The starting design is a 63-residue minibinder that rests two helices against its target, a transglycosylase SLT domain-containing protein from Acetobacteraceae. All structures and binding effects described here are computed, and none comes from experiment.

Target sequence: MSVCTGLDISQLKHEIIAPTLQAIALDGPAAVNLVTGIALAESRAAYLRQFNGPALGLWQMEPATHDDCWTNFLNSTAQSVLRGRIEGLLSPEPRLTQLVSNLRYACAMARVRLFRAPAPLPSATDAVALSAYHKQFYNSVLGAANAGANRVLFQAAIDAS

Starting binder sequence: DEEEEEFKDQLAKLIYRFQLFKEDGKKEEDKKILIEFIKTLIKRFPKYQKNLKKLMKILEEVS

Computed backbone of the complex, before any changes:
């Protein structure tokens, strides 16, 4: 079954996601496949703004979540190395705007949100577990995420060579 | 080694969660979350279980 997406899945995965995660030292096949699958589940890798809400970028991060990641995680002294790596991805534009305009930054911030979750990442090749992880820790309780329906998207993320 | 790199990534998160637990007053519910995290890592990465079990013992002795 083919997956209909905006961006080519393999190009997004290998040109943006994997190199970004490596640049911030939060890489590995499970992280790459999870972040790829989340872009598919959240926006089909196709749109940069939520049509009727505040979420921004391919990973659909809300402004409040973005600001919380800075205030309550990245700005701490314990995260000074990671913070510096993420700052190295930024252009001069305001950070929040860059969730839309800067794919590397948006990818890194999605990964930061996942790093803050209280459970280890699932196996890199387990689409069911990756989909469930997205629903539990990235999507809101009230979100439209369906882990069963999204499994196909995470399988496509795993399979994109 | 791909397994070693995956383990290092998960260990970095465990270390962060442990530091947060200590800073937030060592709450019993957070301790339980950490123990489950460690148990999950032992199951997935049995090669590293010796060090993970040591960390779990340290955590259980925190009061």

Most of the interface follows the target from L114 to P122, where a helix gives way to a proline-rich loop. The binder's first helix forms hydrogen bonds to this backbone through Q10, K13 and R17, and sets Y16 against target F73 and F115. Its second helix covers the loop with F37, T40, L41 and R44. This design is the first lead.

## Design 1: L41A

L41A shortens a second-helix leucine that rests on target P120. Relative to the current lead, the replacement weakens the predicted association. The variant cannot be placed reliably on the target, so its contacts are unknown. Alanine probably leaves a gap in the nonpolar cover over the proline.

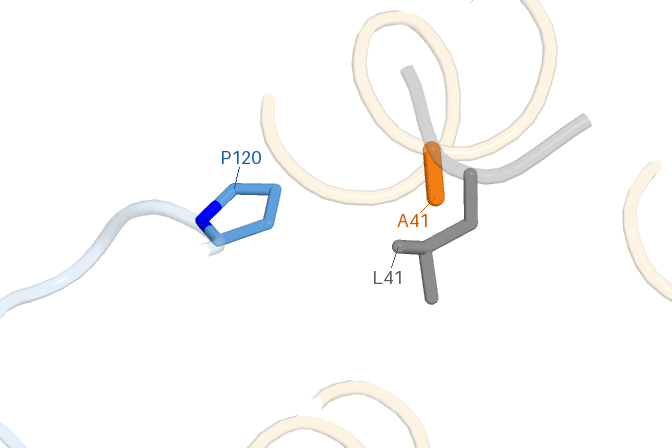
L41A beside target P120, with the old side chain in gray, the new one in orange and the target residue in blue. Dashes in these pictures mark polar contacts in a single prediction; a bond that most other predictions lack is treated as absent in the text.

## Design 2: Y16F

Y16F removes the hydroxyl from the first-helix tyrosine that lies against target F73 and F115. The replacement counts as a heavy loss for predicted binding, and no dependable binding mode emerges. Because the ring is retained, the hydroxyl appears to matter, although the tyrosine's contacts do not show why.

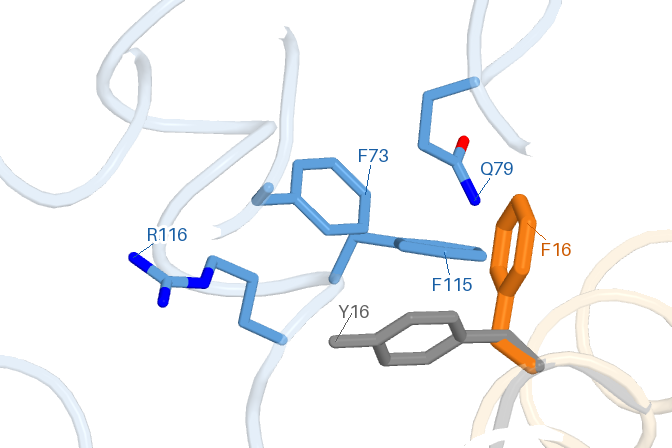
Y16F laid onto the lead's pose, with target F73, Q79, F115 and R116.

## Design 3: R44M

R44M replaces a second-helix arginine that hydrogen-bonds to the backbone of target L121 and touches P122. With methionine, the modelled complex seems just as tightly bound, and the lead is unchanged. The P122 contact survives without the hydrogen bond, suggesting that this bond adds little.

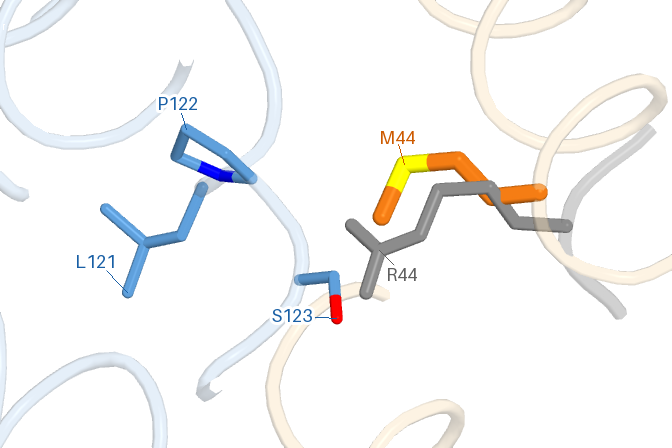
R44M with target L121, P122 and S123.

## Design 4: Y16W

Y16W puts a larger aromatic group where the binder's tyrosine meets target F73 and F115. Incorporating it is expected to reduce affinity. The variant's placement is uncertain, but the indole may fit the site poorly. The penalty is smaller than for phenylalanine, perhaps because tryptophan retains a polar group on its ring.

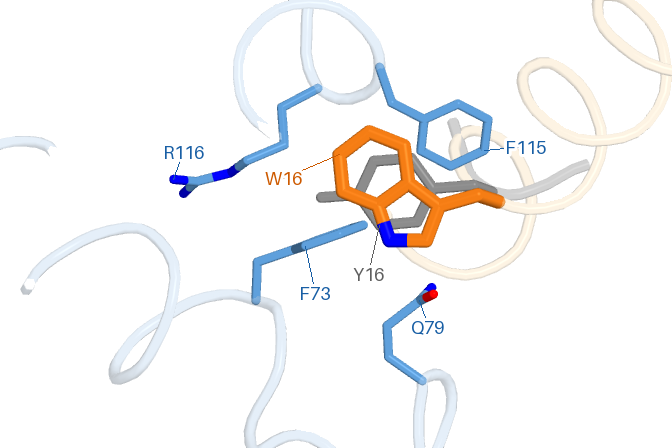
Y16W with target F73, Q79, F115 and R116.

## Design 5: D9F

D9F exchanges a first-helix aspartate, in only glancing contact with target D27, R111 and L121, for phenylalanine. This binder is a weaker predicted hit than the current lead. It has no well-defined position on the target. A bulky nonpolar ring may be ill suited to this partly charged patch.

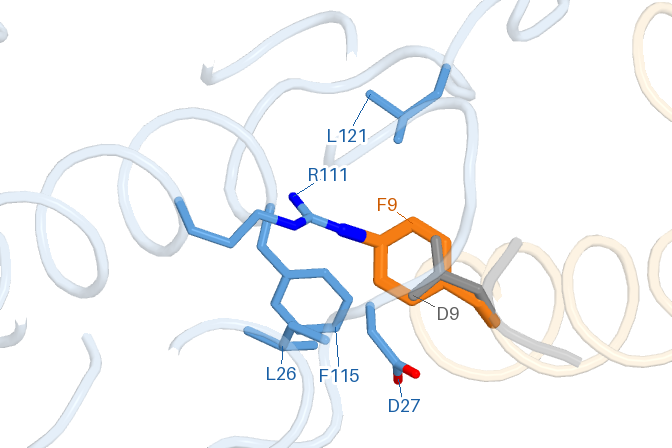
D9F with target L26, D27, R111, F115 and L121.

## Design 6: K13Q

K13Q replaces a first-helix lysine that touches target F115 and hydrogen-bonds to Y133 and the backbone of L114, A117 and A119. In silico, affinity improves over the current lead, and K13Q is carried forward.

Glutamine bonds to the target backbone at F115, A117 and A119 and still lies against F115, while the bonds to L114 and Y133 disappear. Binder A12 now reaches target F115, and binder Y16 reaches target R116. A neutral amide may be cheaper to bury against this backbone than a charged amine, and its shorter reach may let the helix settle closer.

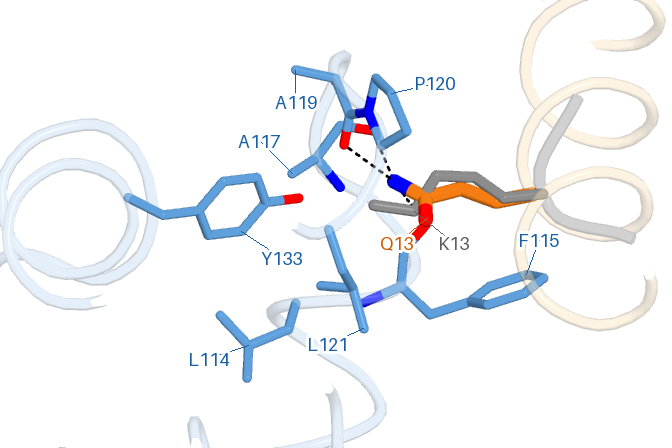
K13Q with target L114, F115, A117, A119 and Y133.

## Design 7: Q13V

Q13V places valine where the binder's new glutamine bonds to the backbone of target F115, A117 and A119. Relative to the current lead, the predicted association weakens sharply. No trustworthy arrangement of the complex results. The likely cause is that valine's short, branched side chain cannot form those hydrogen bonds.

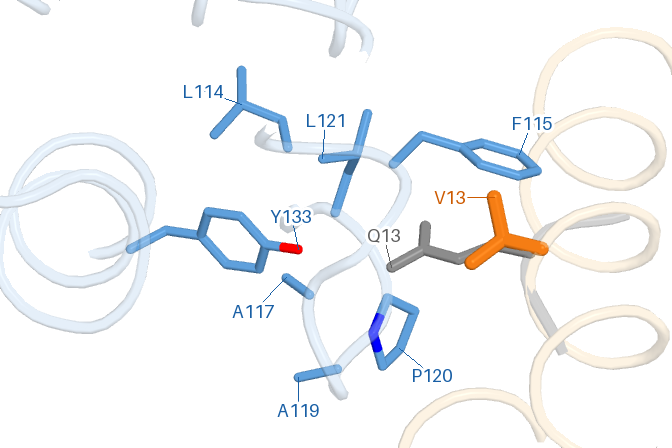
Q13V laid onto the lead's pose, with target residues including F115, A117 and A119.

## Design 8: Y16E

Y16E substitutes glutamate for the binder tyrosine that now touches target F73, F115 and R116. This amounts to a major setback for predicted binding, and the variant's contacts cannot be assigned. A carboxylate is presumably a poor partner for the phenylalanine rings. Together, the replacements here suggest that the site favors both the shape of tyrosine and its hydroxyl.

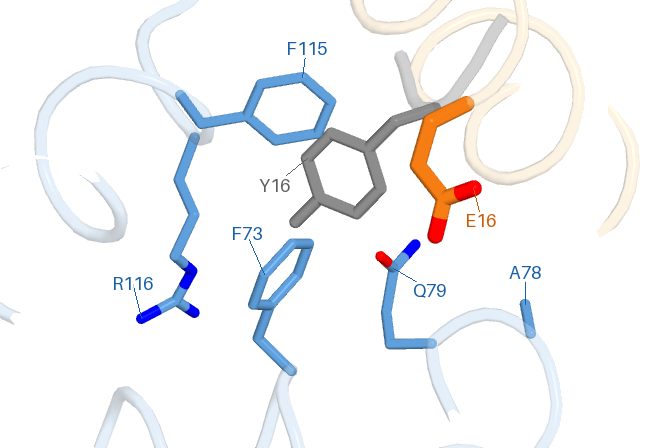
Y16E superimposed on the lead's pose, with target F73, A78, Q79, F115 and R116.

## Design 9: L41K

L41K introduces a positive charge where the binder's leucine covers target P120. With lysine, the modelled complex seems far more loosely bound. Its geometry is unresolved, but a charge probably disrupts the nonpolar cluster around the proline more than the gap left by alanine does.

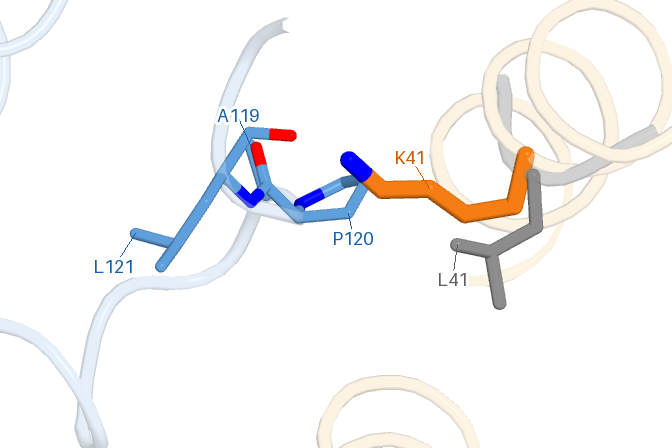
L41K laid onto the lead's pose, with target A119, P120 and L121.

## Design 10: A12S

A12S adds a hydroxyl to the first-helix alanine next to target F115. Incorporating it is predicted to lower affinity. Serine still touches F115, so the contacts alone do not explain the decline. Its polarity may suit the aromatic ring less well, and it generally stabilizes helices less than alanine does.

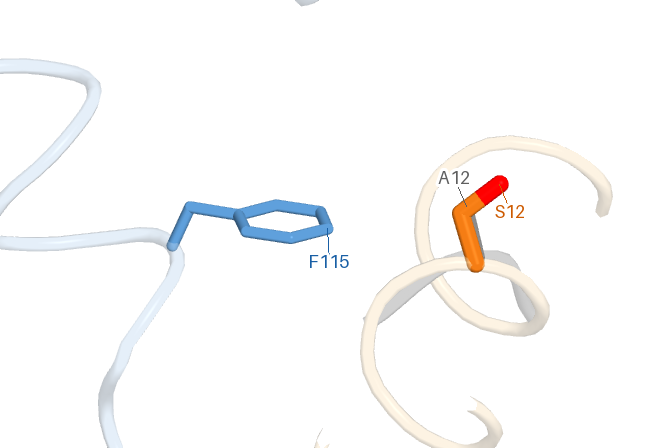
A12S beside target F115.

## Design 11: E6D

E6D shortens a first-helix glutamate that only grazes target A30 and P122, while preserving its charge. This binder is a much stronger predicted hit than the current lead and takes its place, carrying E6D+K13Q.

Aspartate sits against target P29 and A30 and hydrogen-bonds to the A30 backbone. These residues begin a target helix, where exposed backbone NH groups commonly welcome a carboxylate. Binder E2 also gains contact with target P29. Binder D9 forms a salt bridge with target R111 and rests against target D27 without the earlier close approach of their negative charges, while binder Y16 loses target R116. The shorter side chain plausibly anchors this end of the binder and brings its neighbors into register.

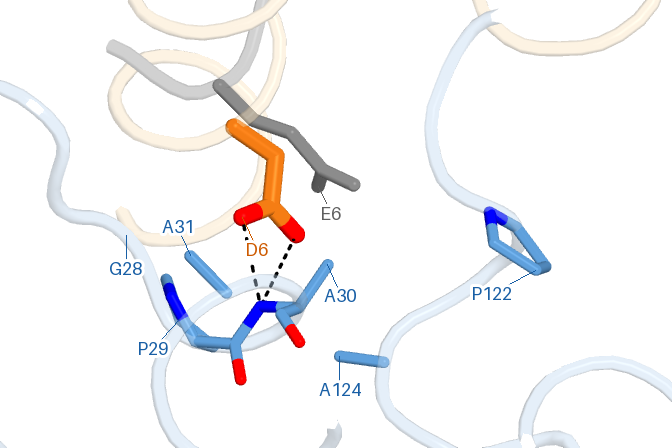
E6D with target G28, P29, A30, A31 and P122.

## Design 12: D6S

D6S puts a small, neutral residue in place of the binder aspartate that engages target P29 and A30. Computed affinity falls far below that of the current lead. Serine makes no persistent contact with the target. Binder E2 loses target P29 and binder D9 loses target L26 and D27, although binder Y16 regains target R116. Since glutamate also fares much worse than aspartate, the site seems to need a carboxylate at a particular reach.

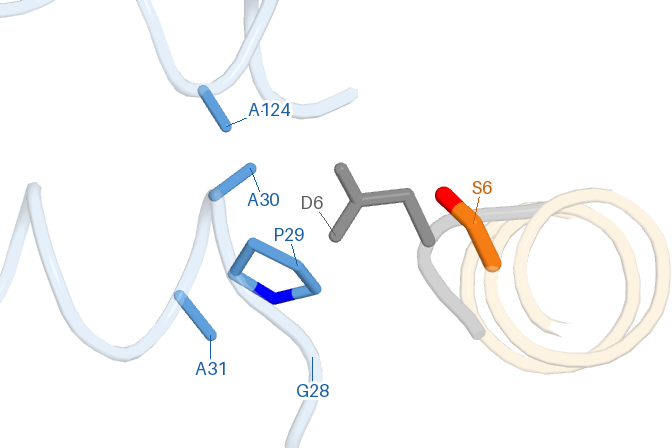
D6S with target G28, P29, A30, A31 and A124.

## Design 13: E5T

E5T replaces a first-helix glutamate that lightly brushes target D27, G28 and P29. Relative to the current lead, the predicted association is essentially unaltered, and the replacement is not kept. Threonine contacts target D27 and G28, and binder D6 also reaches G28. Added contact at this edge apparently brings little net benefit.

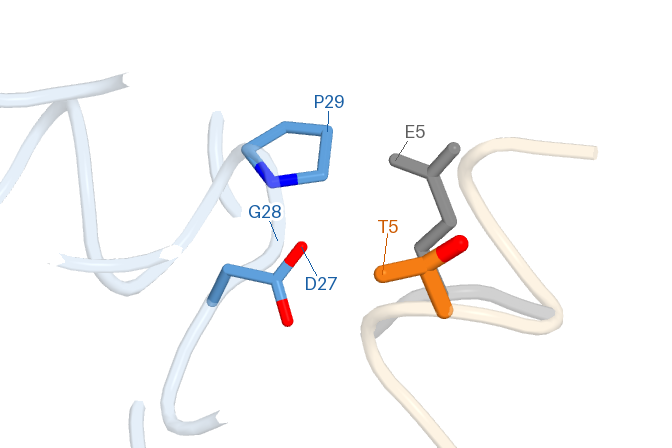
E5T with target D27, G28 and P29.

## Design 14: Q10N

Q10N shortens a first-helix glutamine that lies along target P120 and L121 and bonds to the L121 backbone. The replacement is best described as neutral for predicted binding, so the lead retains glutamine. Asparagine keeps the hydrogen bond and the P120 contact but no longer nestles against L121. Either amide seems able to serve here.

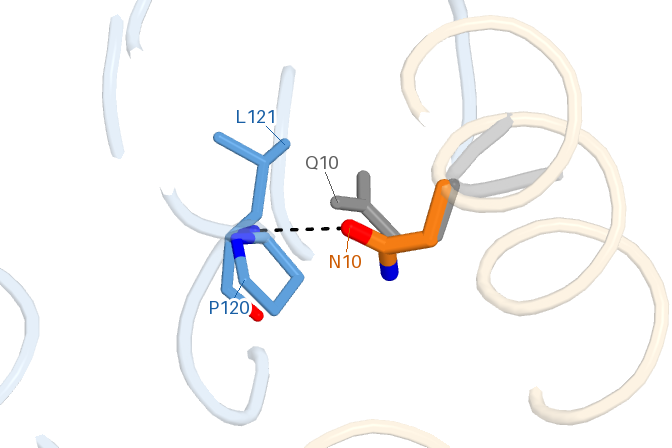
Q10N with target P120 and L121.

## Design 15: A12L

A12L enlarges the binder alanine that touches target F115. With leucine, the modelled complex seems about as tightly bound, and alanine stays. Leucine contacts the same ring and finds no new partner. Read alongside serine, this suggests that nonpolar character or helix preference matters more here than size.

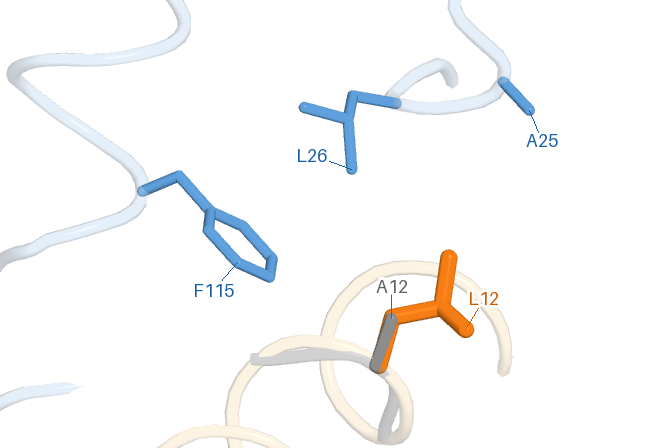
A12L with target A25, L26 and F115.

## Design 16: I33V

I33V trims a second-helix isoleucine that leans on target P118. Incorporating it is expected to leave affinity about the same, and the lead stands. Valine still reaches P118, so the extra carbon appears dispensable.

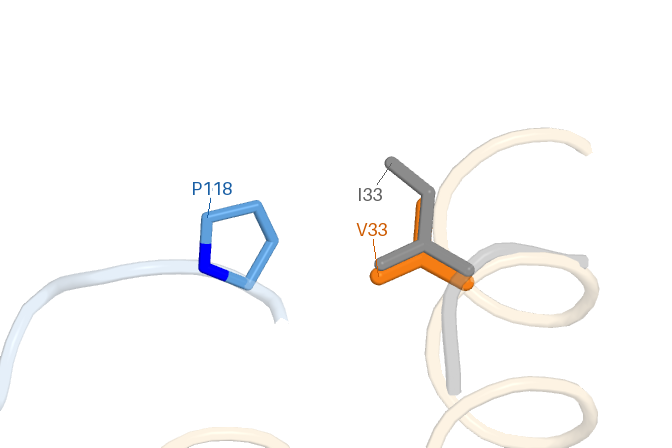
I33V beside target P118.

## The final design and the target's preferences

The best design overall is E6D+K13Q. It is predicted to bind far better than the starting design, and its interface is modelled with confidence.

Final binder sequence: DEEEEDFKDQLAQLIYRFQLFKEDGKKEEDKKILIEFIKTLIKRFPKYQKNLKKLMKILEEVS

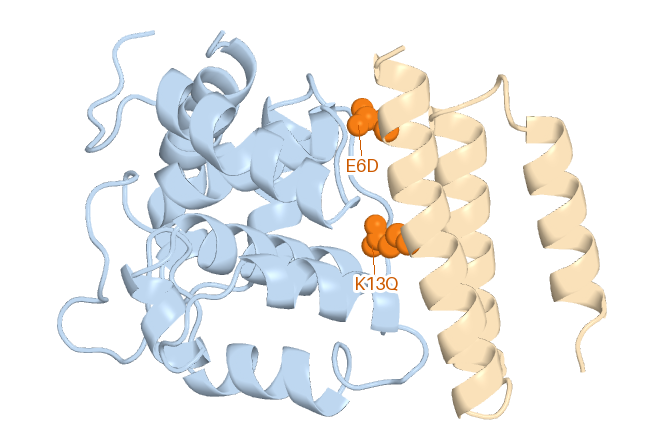
The final complex, with the target in pale blue, the binder in pale orange and the side chains changed by E6D+K13Q as orange spheres.

The predictions favor a binder that meets the target's exposed backbone with polar side chains of suitable length. On the first helix, this means aspartate at position 6, facing target P29 and A30, and glutamine at position 13, facing target F115 to A119. They also favor keeping binder D9 near target R111, tyrosine at binder position 16 against target F73 and F115, and leucine at binder position 41 over target P120. Binder E2, R17, F37 and T40 contribute contacts too, but their importance is untested.

Other binder positions are more permissive in the models: 5 accepts glutamate or threonine, 10 either amide, 12 alanine or leucine, 33 isoleucine or valine, and 44 arginine or methionine. The predictions argue against glutamate or serine at 6, phenylalanine at 9, serine at 12, lysine and especially valine at 13, and a small or charged residue at 41. At 16, even the other aromatic side chains tried are predicted to be poor substitutes for tyrosine.